Researcher: The target is a type II toxin-antitoxin system VapC family toxin from Acidobacteriaceae.

Target sequence: MRVLLDTQVVYIAAGLGGTELPKNVREVMQDPGTESCLSSASVMEIAIKNVLSEAHTRQAVLDLRVTIIPFEPRHAYRLFSLPPHHRDPFDRMLIATALAEDVPLASGDRVFRRYKGLQVLWR

Starting nanobody, numbered sequentially along the chain: QVQLQESGGGLVQAGGSLRLSCAASGTTLSIYHAGWYRQAPGKEREFVATITFVGITKYADSVKGRFTISRDNAKNTVYLQMNSLKPEDTAVYYCAVAWPGRSPNKGNFEYWGQGTQVTVSS

A model of the two together, with the target as the first chain:
């Protein structure tokens, strides 16, 4: 099973923000049959917003066994058809990626459920 | 099954130093958040320090500047260096660990050690 992680999931897993991942998200991420994915757009978001250092980000990717997915032209073109429910370009890039890859997106943002065809993993 | 064993406690004079160790078995600590808590007789267990699996640290105000939490993933061990000890630091010290996705800021730890006594005399 492949799952795309919202950037916030990395922050929560790193111990930031004061919230916890839901049990179902934790179980999926701990399952050795799961490929946890992070878009390179999320790495860019972390760097621009300066929430985690490069060293902490690299350590989180390594220790959480995350696969980095490049943000590609086919993900970018998917944005043209994306309804304007979000303003944050990084959120829109993640949604477009999840739709183009046809994978669930792990995120606590309830607005993500408004996108047709997007499977949101959060309980 | 994860088991935690604290060591390094004992009797020390005020102003002295101790280094507590927390060795883990049954898992690799590198993926875990870790923390130290303490409990004096007749008091509730209180937060001392945490370190996330990526190395971000947090301290209780009462110990900030005197105590340092660290980890050595090669030895599967978490440490608490305690300097400038005061009689009010006297307590049983517990280490604890939690998988990423739990909140160390809320004290939500999955596995706890048995504790080690620290006594600071005047």
């Amino acid at each position: 099973m492949r799952v795309l992680l919202d950037t916030q999931v990395v922050y929560i897993a790193a111990g930031l923000g004061g919230t916890e991942l839901p049990k179902n998200v934790r179980e999926v991420m701990q399952d050795p049959g799961t490929e946890s994915c992070l878009s390179s757009a999320s790495v860019m978001e972390i760097a621009i917003k300066n929430v985690l250092s490069e060293a902490h980000t690299r350590q989180a990717v390594l220790d959480l066994r995350v696969t980095i997915i490049p943000f590609e032209p086919r993900h970018a073109y998917r944005l043209f058809s994306l309804p304007p429910h979000h303003r944050d370009p990084f959120d829109r890039m993640l949604i477009a990626t999840a739709l183009a890859e046809d994978v669930p997106l792990a995120s606590g943002d309830r607005v993500f459920r408004r996108y047709k065809g997007l499977q949101v993993l959060w309980r | 099954q994860v088991q935690l064993q604290e060591s390094g406690g004992g009797l020390v004079q005020a102003g002295g130093s101790l280094r507590l160790s927390c060795a883990a078995s049954g898992t690799t600590l590198s993926i875990y958040h870790a923390g130290w808590y303490r409990q004096a007789p007749g008091k509730e267990r209180e937060f001392v320090a945490t370190i996330t699996f990526v190395g971000i640290t947090k301290y209780a105000d009462s110990v900030k500047g005197r105590f340092t939490i660290s980890r050595d993933n090669a030895k599967n061990t978490v440490y608490l260096q305690m300097n400038s000890l005061k009689p009010e630091d006297t307590a049983v010290y517990y280490c604890a660990v939690a998988w990423p996705g739990r909140s160390p800021n809320k004290g939500n730890f999955e596995y706890w050690g048995q504790g080690t006594q620290v006594t600071v005399s005047s």

Modeller: All structures and effects on binding here are a prediction model's presumably reasonable guesses, not measurements.

Researcher: Do the binder edits S30->N and F53->L leave affinity intact?

Modeller: No, predicted affinity drops, so the starting design remains the incumbent, our best so far. S30 in CDR1 only grazes target D63, while F53 in CDR2 lies against target helix residues A13, A14, A60, D63 and L64. The mutant has no reliable pose, and neither edit can be blamed alone.

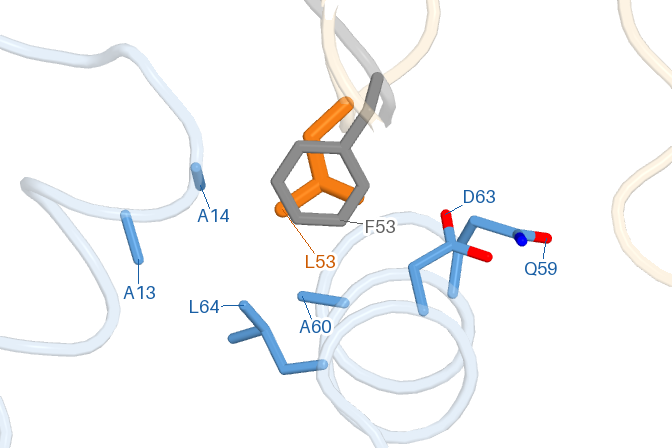
F53->L near target A13, A14, A60, D63 and L64, with the old side chain gray, the new one orange and target residues blue. Here and below, any dashes link polar atoms that lie close in one sampled model; the text follows the consensus of the predictions, so the two can differ.

Researcher: Is the binder improved by G55->H in CDR2?

Modeller: It appears not; predicted binding hardly changes. Glycine just brushes target H56, and histidine finds no lasting partner, suggesting that this position lies at the interface's edge. G55 stays.

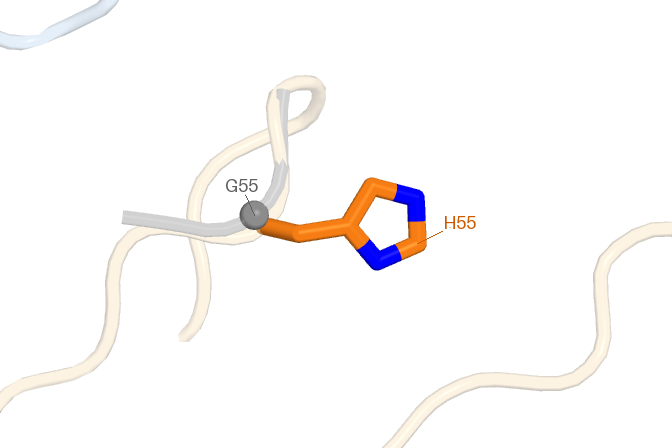
G55->H, with no target residue near enough to draw.

Researcher: Is R102->L in CDR3 an upgrade over the incumbent?

Modeller: No, it's a predicted sideways move, so R102 stays. Arginine forms a salt bridge with target E20 but sits near the target's positive R26. Leucine still touches both, and losing an attraction along with a repulsion may roughly balance out.

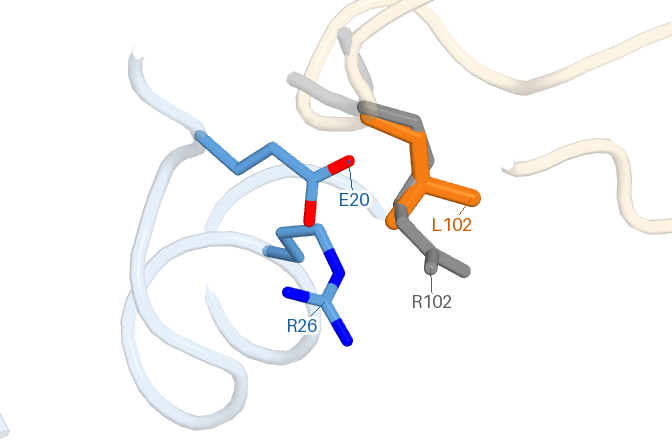
R102->L beside target E20 and R26.

Researcher: Does affinity survive G55->L together with G101->F in CDR3?

Modeller: No, it is predicted to fall, and both edits are dropped. Binder G55 hardly meets the target, but G101 makes a backbone-to-backbone hydrogen bond with target L21. The mutant cannot be placed with confidence, so its contacts are unknown.

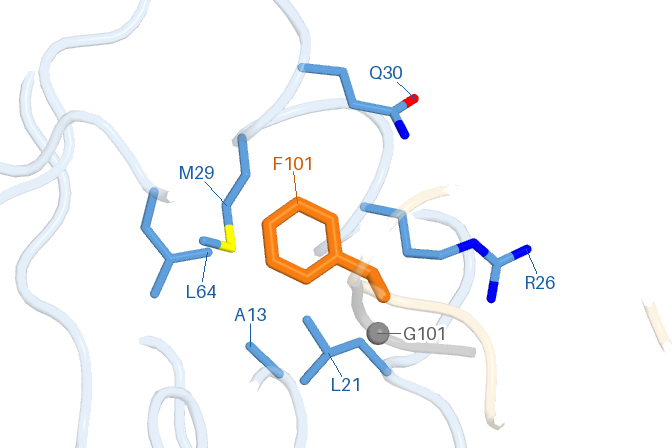
G101->F among target A13, L21, R26, M29, Q30 and L64.

Researcher: Is the binder improved by G101->F alone?

Modeller: It appears not; modelled binding worsens, again without a dependable pose. This edit is therefore harmful by itself, and G101 stays. Having no side chain probably lets glycine bring its backbone close to target L21.

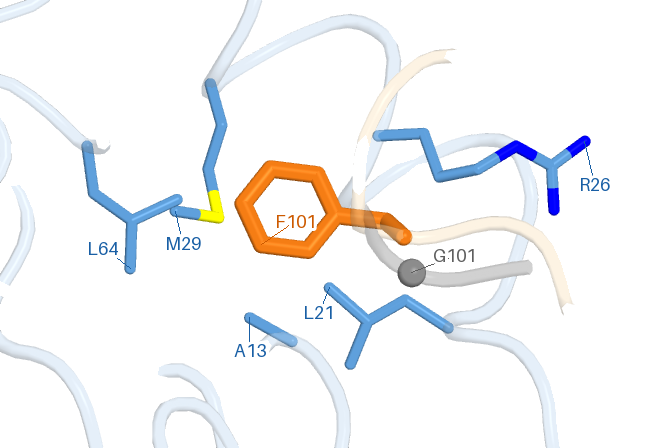
G101->F with target A13, L21, R26, M29 and L64.

Researcher: Is P100->A, next door in CDR3, an upgrade?

Modeller: Yes, it's a predicted upgrade and becomes the incumbent. Proline rests against target A13 and L64, while alanine keeps only A13. Binder K106 also loses its hydrogen bond to the backbone of target G18. These losses don't explain the gain, though removing proline's ring may let the loop settle more comfortably.

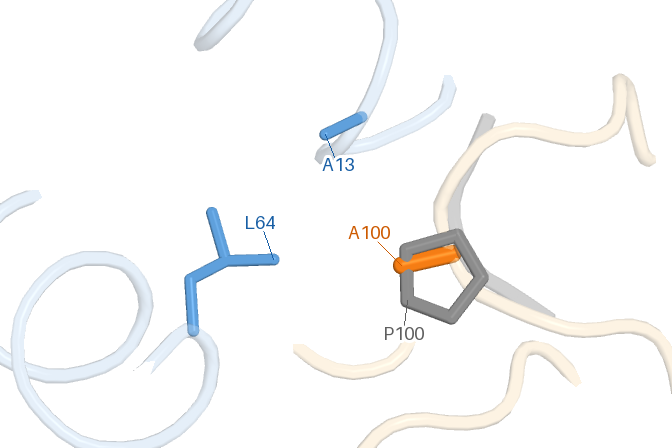
P100->A beside target A13 and L64.

Researcher: Do F53->L and V54->A in CDR2 leave affinity intact?

Modeller: No, computed affinity drops sharply, and neither is kept. In the incumbent, F53 covers the patch around target A13 and L64, and V54 nestles against target H56, Q59 and A60. Both edits shrink nonpolar side chains, and no trustworthy pose emerges.

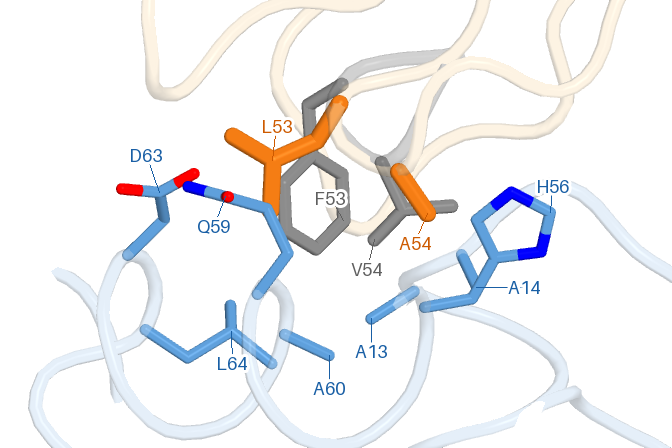
F53->L and V54->A laid onto the earlier design's pose, near target A13, A14, H56, Q59, A60, D63 and L64.

Researcher: Does V54->A by itself improve the binder?

Modeller: It appears not; predicted binding is far worse, so the incumbent stands. There is no reliable pose to inspect, but with the present neighbours, the binder seems to depend on valine's contact with target H56, Q59 and A60.

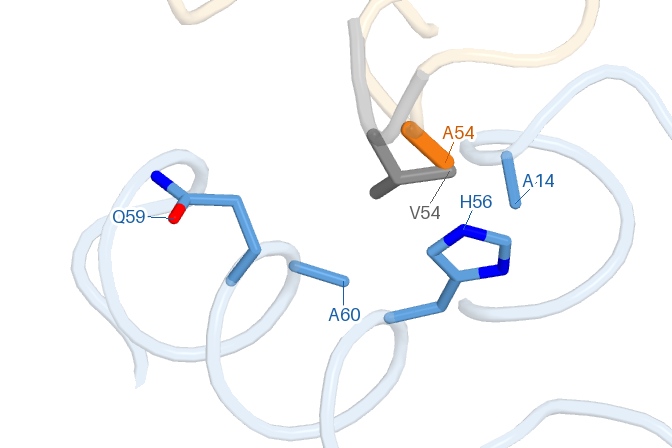
V54->A facing target A14, H56, Q59 and A60.

Researcher: Is I31->T in CDR1, paired with F53->L, an upgrade?

Modeller: Yes, it's an upgrade in the predictions, and both edits carry forward. I31 leans on target D63 and L64, which threonine only skims. L53 keeps target A14 and L64 from phenylalanine's broader patch, and binder S30 now settles against target D63. The smaller pair may let the loops seat differently, but neither edit earns the credit alone.

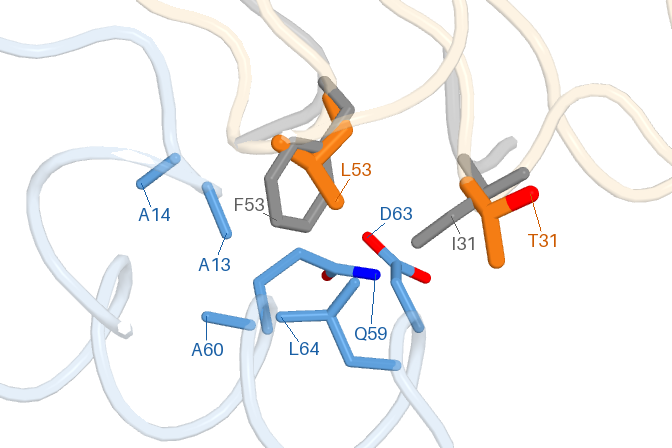
F53->L and I31->T near target A13, A14, A60, D63 and L64.

Researcher: Does V54->A, now with S103->N in CDR3, leave affinity intact?

Modeller: Predicted affinity actually increases, making this the incumbent. A54 keeps target A14 and H56 but gives up Q59 and A60. N103, like serine, touches target E20 and hydrogen-bonds to it through its own backbone. Binder L53 trades target A14 for A13 and D63, binder I56 reaches target L16, and binder R102 stops pressing on target R26. Alanine's earlier cost may be relieved by the changed neighbours or offset by N103; this mutant can't tell us which.

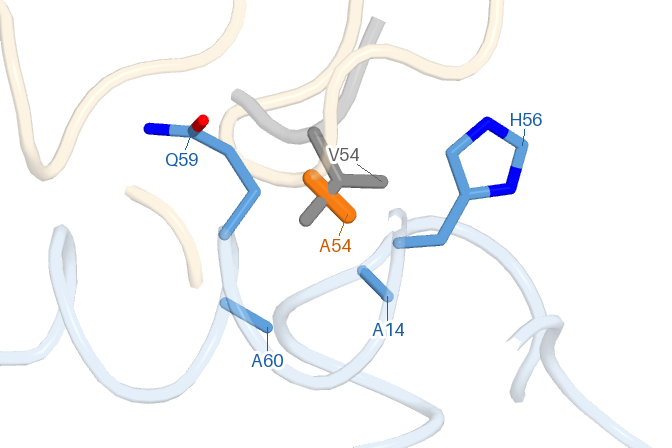
V54->A beside target A14, H56, Q59 and A60.

Researcher: Is the binder improved by Y32->S in CDR1 with G101->T?

Modeller: It appears not; computed binding worsens greatly, and both are discarded. Y32 only grazes target R26 and Q30, whereas G101 bonds to the backbone of target L21. The mutant has no convincing pose. Crowding at position 101 would fit the phenylalanine result, though Y32->S may contribute.

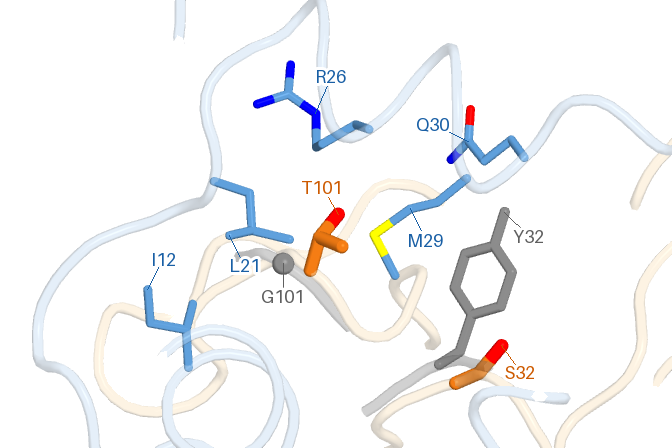
G101->T and Y32->S near target I12, L21, R26, M29 and Q30.

Researcher: Is N103->Y an upgrade over the incumbent?

Modeller: No, it's a large predicted downgrade, so N103 stays. Tyrosine preserves the contact and backbone hydrogen bond with target E20 and also reaches target G18. However, binder L53, A54 and W99 lose touch with target A13, A14 and L21, respectively. Accommodating the ring may pull nonpolar contacts apart elsewhere.

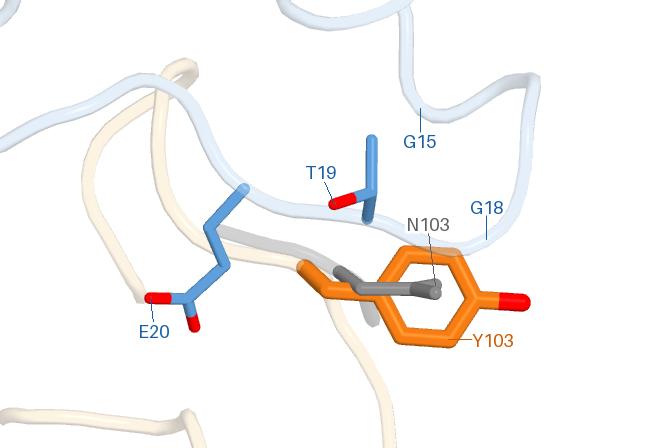
N103->Y beside target G15, G18, T19 and E20.

Researcher: Does N108->D in CDR3 leave affinity intact?

Modeller: Yes, predicted affinity is about the same, and the incumbent stays. Asparagine hydrogen-bonds to target E20, while aspartate, negative like E20, makes no stable contact. That bond seems to be worth little.

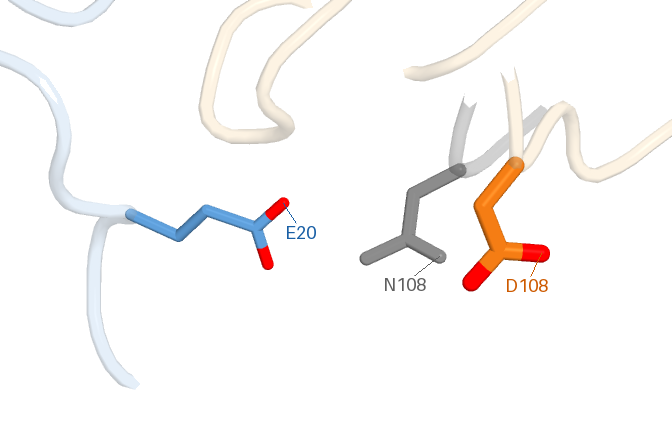
N108->D near target E20.

Researcher: Is the binder improved by A100->Y with R102->L?

Modeller: It appears not; modelled binding is much worse, and neither is adopted. Y100 extends beyond target A13 to M29 and L64, while L102 touches target E20 and R26 without the salt bridge. Binder L53, I56 and P104 lose target A13, L16 and G15, respectively. Tyrosine's bulk is a plausible cause, since R102->L alone is neutral, but that comparison uses an earlier incumbent.

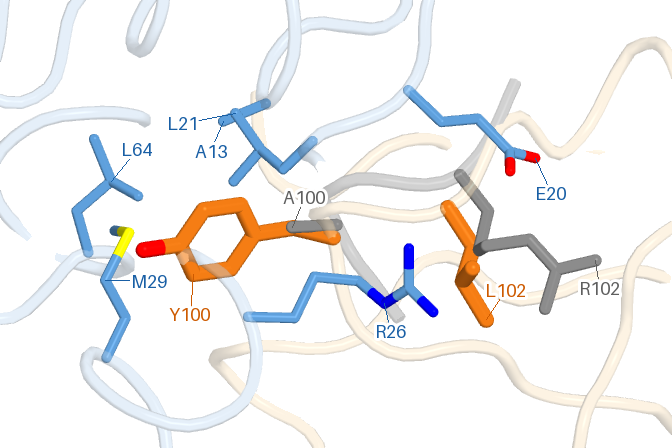
A100->Y and R102->L among target A13, E20, L21, R26, M29 and L64.

Researcher: Is A54->Y with G101->R an upgrade?

Modeller: No, it's a steep predicted downgrade, and the incumbent holds. A54 fits against target A14 and H56, and G101 meets the backbone of target L21. The mutant can't be positioned reliably. Either large side chain could obstruct a close approach.

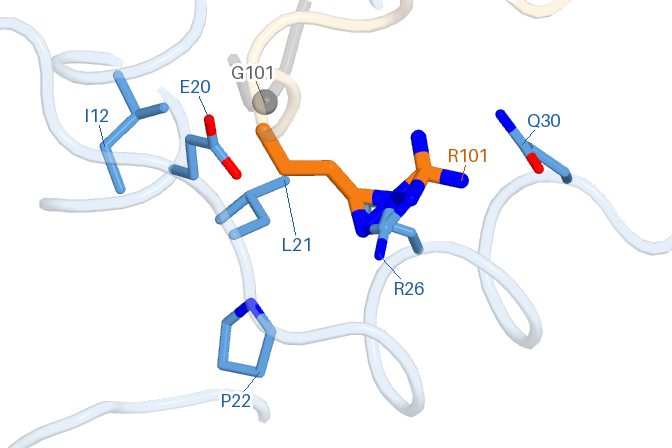
G101->R near target I12, E20, L21, P22, R26 and Q30.

Researcher: Does A98->L in CDR3 leave affinity intact?

Modeller: Predicted affinity actually rises, and the edit is kept. Neither residue makes steady contact with the target. Binder H33 loses its hydrogen bond to the backbone of target A13, and binder L53 also loses touch with A13, so contacts don't explain the gain. Leucine might support the loop's shape from within the nanobody.

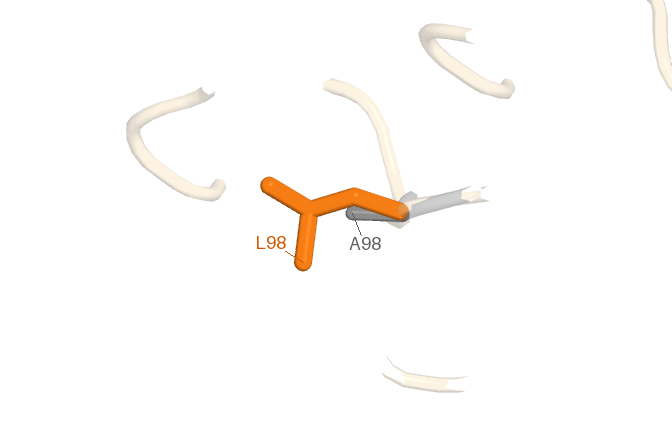
A98->L, with no target residue close enough to show.

Researcher: Which design is best overall?

Modeller: That last mutant, carrying I31->T, F53->L, V54->A, A98->L, P100->A and S103->N. Its predicted binding is far better than the starting design's, and its interface is modelled with confidence.

Final sequence: QVQLQESGGGLVQAGGSLRLSCAASGTTLSTYHAGWYRQAPGKEREFVATITLAGITKYADSVKGRFTISRDNAKNTVYLQMNSLKPEDTAVYYCAVLWAGRNPNKGNFEYWGQGTQVTVSS

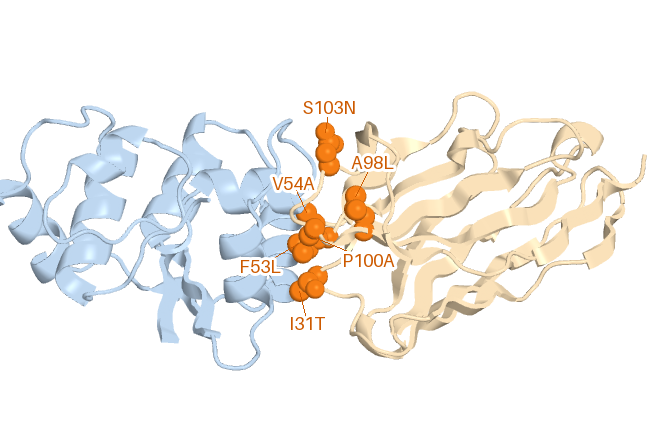
The whole final complex, with the target pale blue, the binder pale orange and side chains that differ from the start as orange spheres.

Researcher: What does this target want from a binder?

Modeller: The predictions favor compact side chains against its helices. In CDR2, L53 covers target A60, D63 and L64, A54 fits target A14, H56 and A60, I56 meets target H56, and T52 hydrogen-bonds to the backbone of target A14. The smaller residues at binder positions 53 and 54 succeed only in certain combinations, with T31 present. The binder's polar S30 and framework N73 add hydrogen bonds to target D63.

In CDR3, the large aromatic W99 spans target L21, R26, M29 and Q30, P104 rests on target G15, and acidic E110 pairs with target R26, though no edit tests these. The predictions favor leucine at binder position 98, alanine at 100, and glycine at 101 for the backbone bond to target L21. Binder R102 and N103 engage target E20, although the salt bridge looks dispensable in the starting design.

They disfavor replacing binder G101 or putting tyrosine at 103, and possibly at 100. Both tyrosines gain local contacts in mutants that lose others across the interface, so judge an edit by the fit of the whole binder.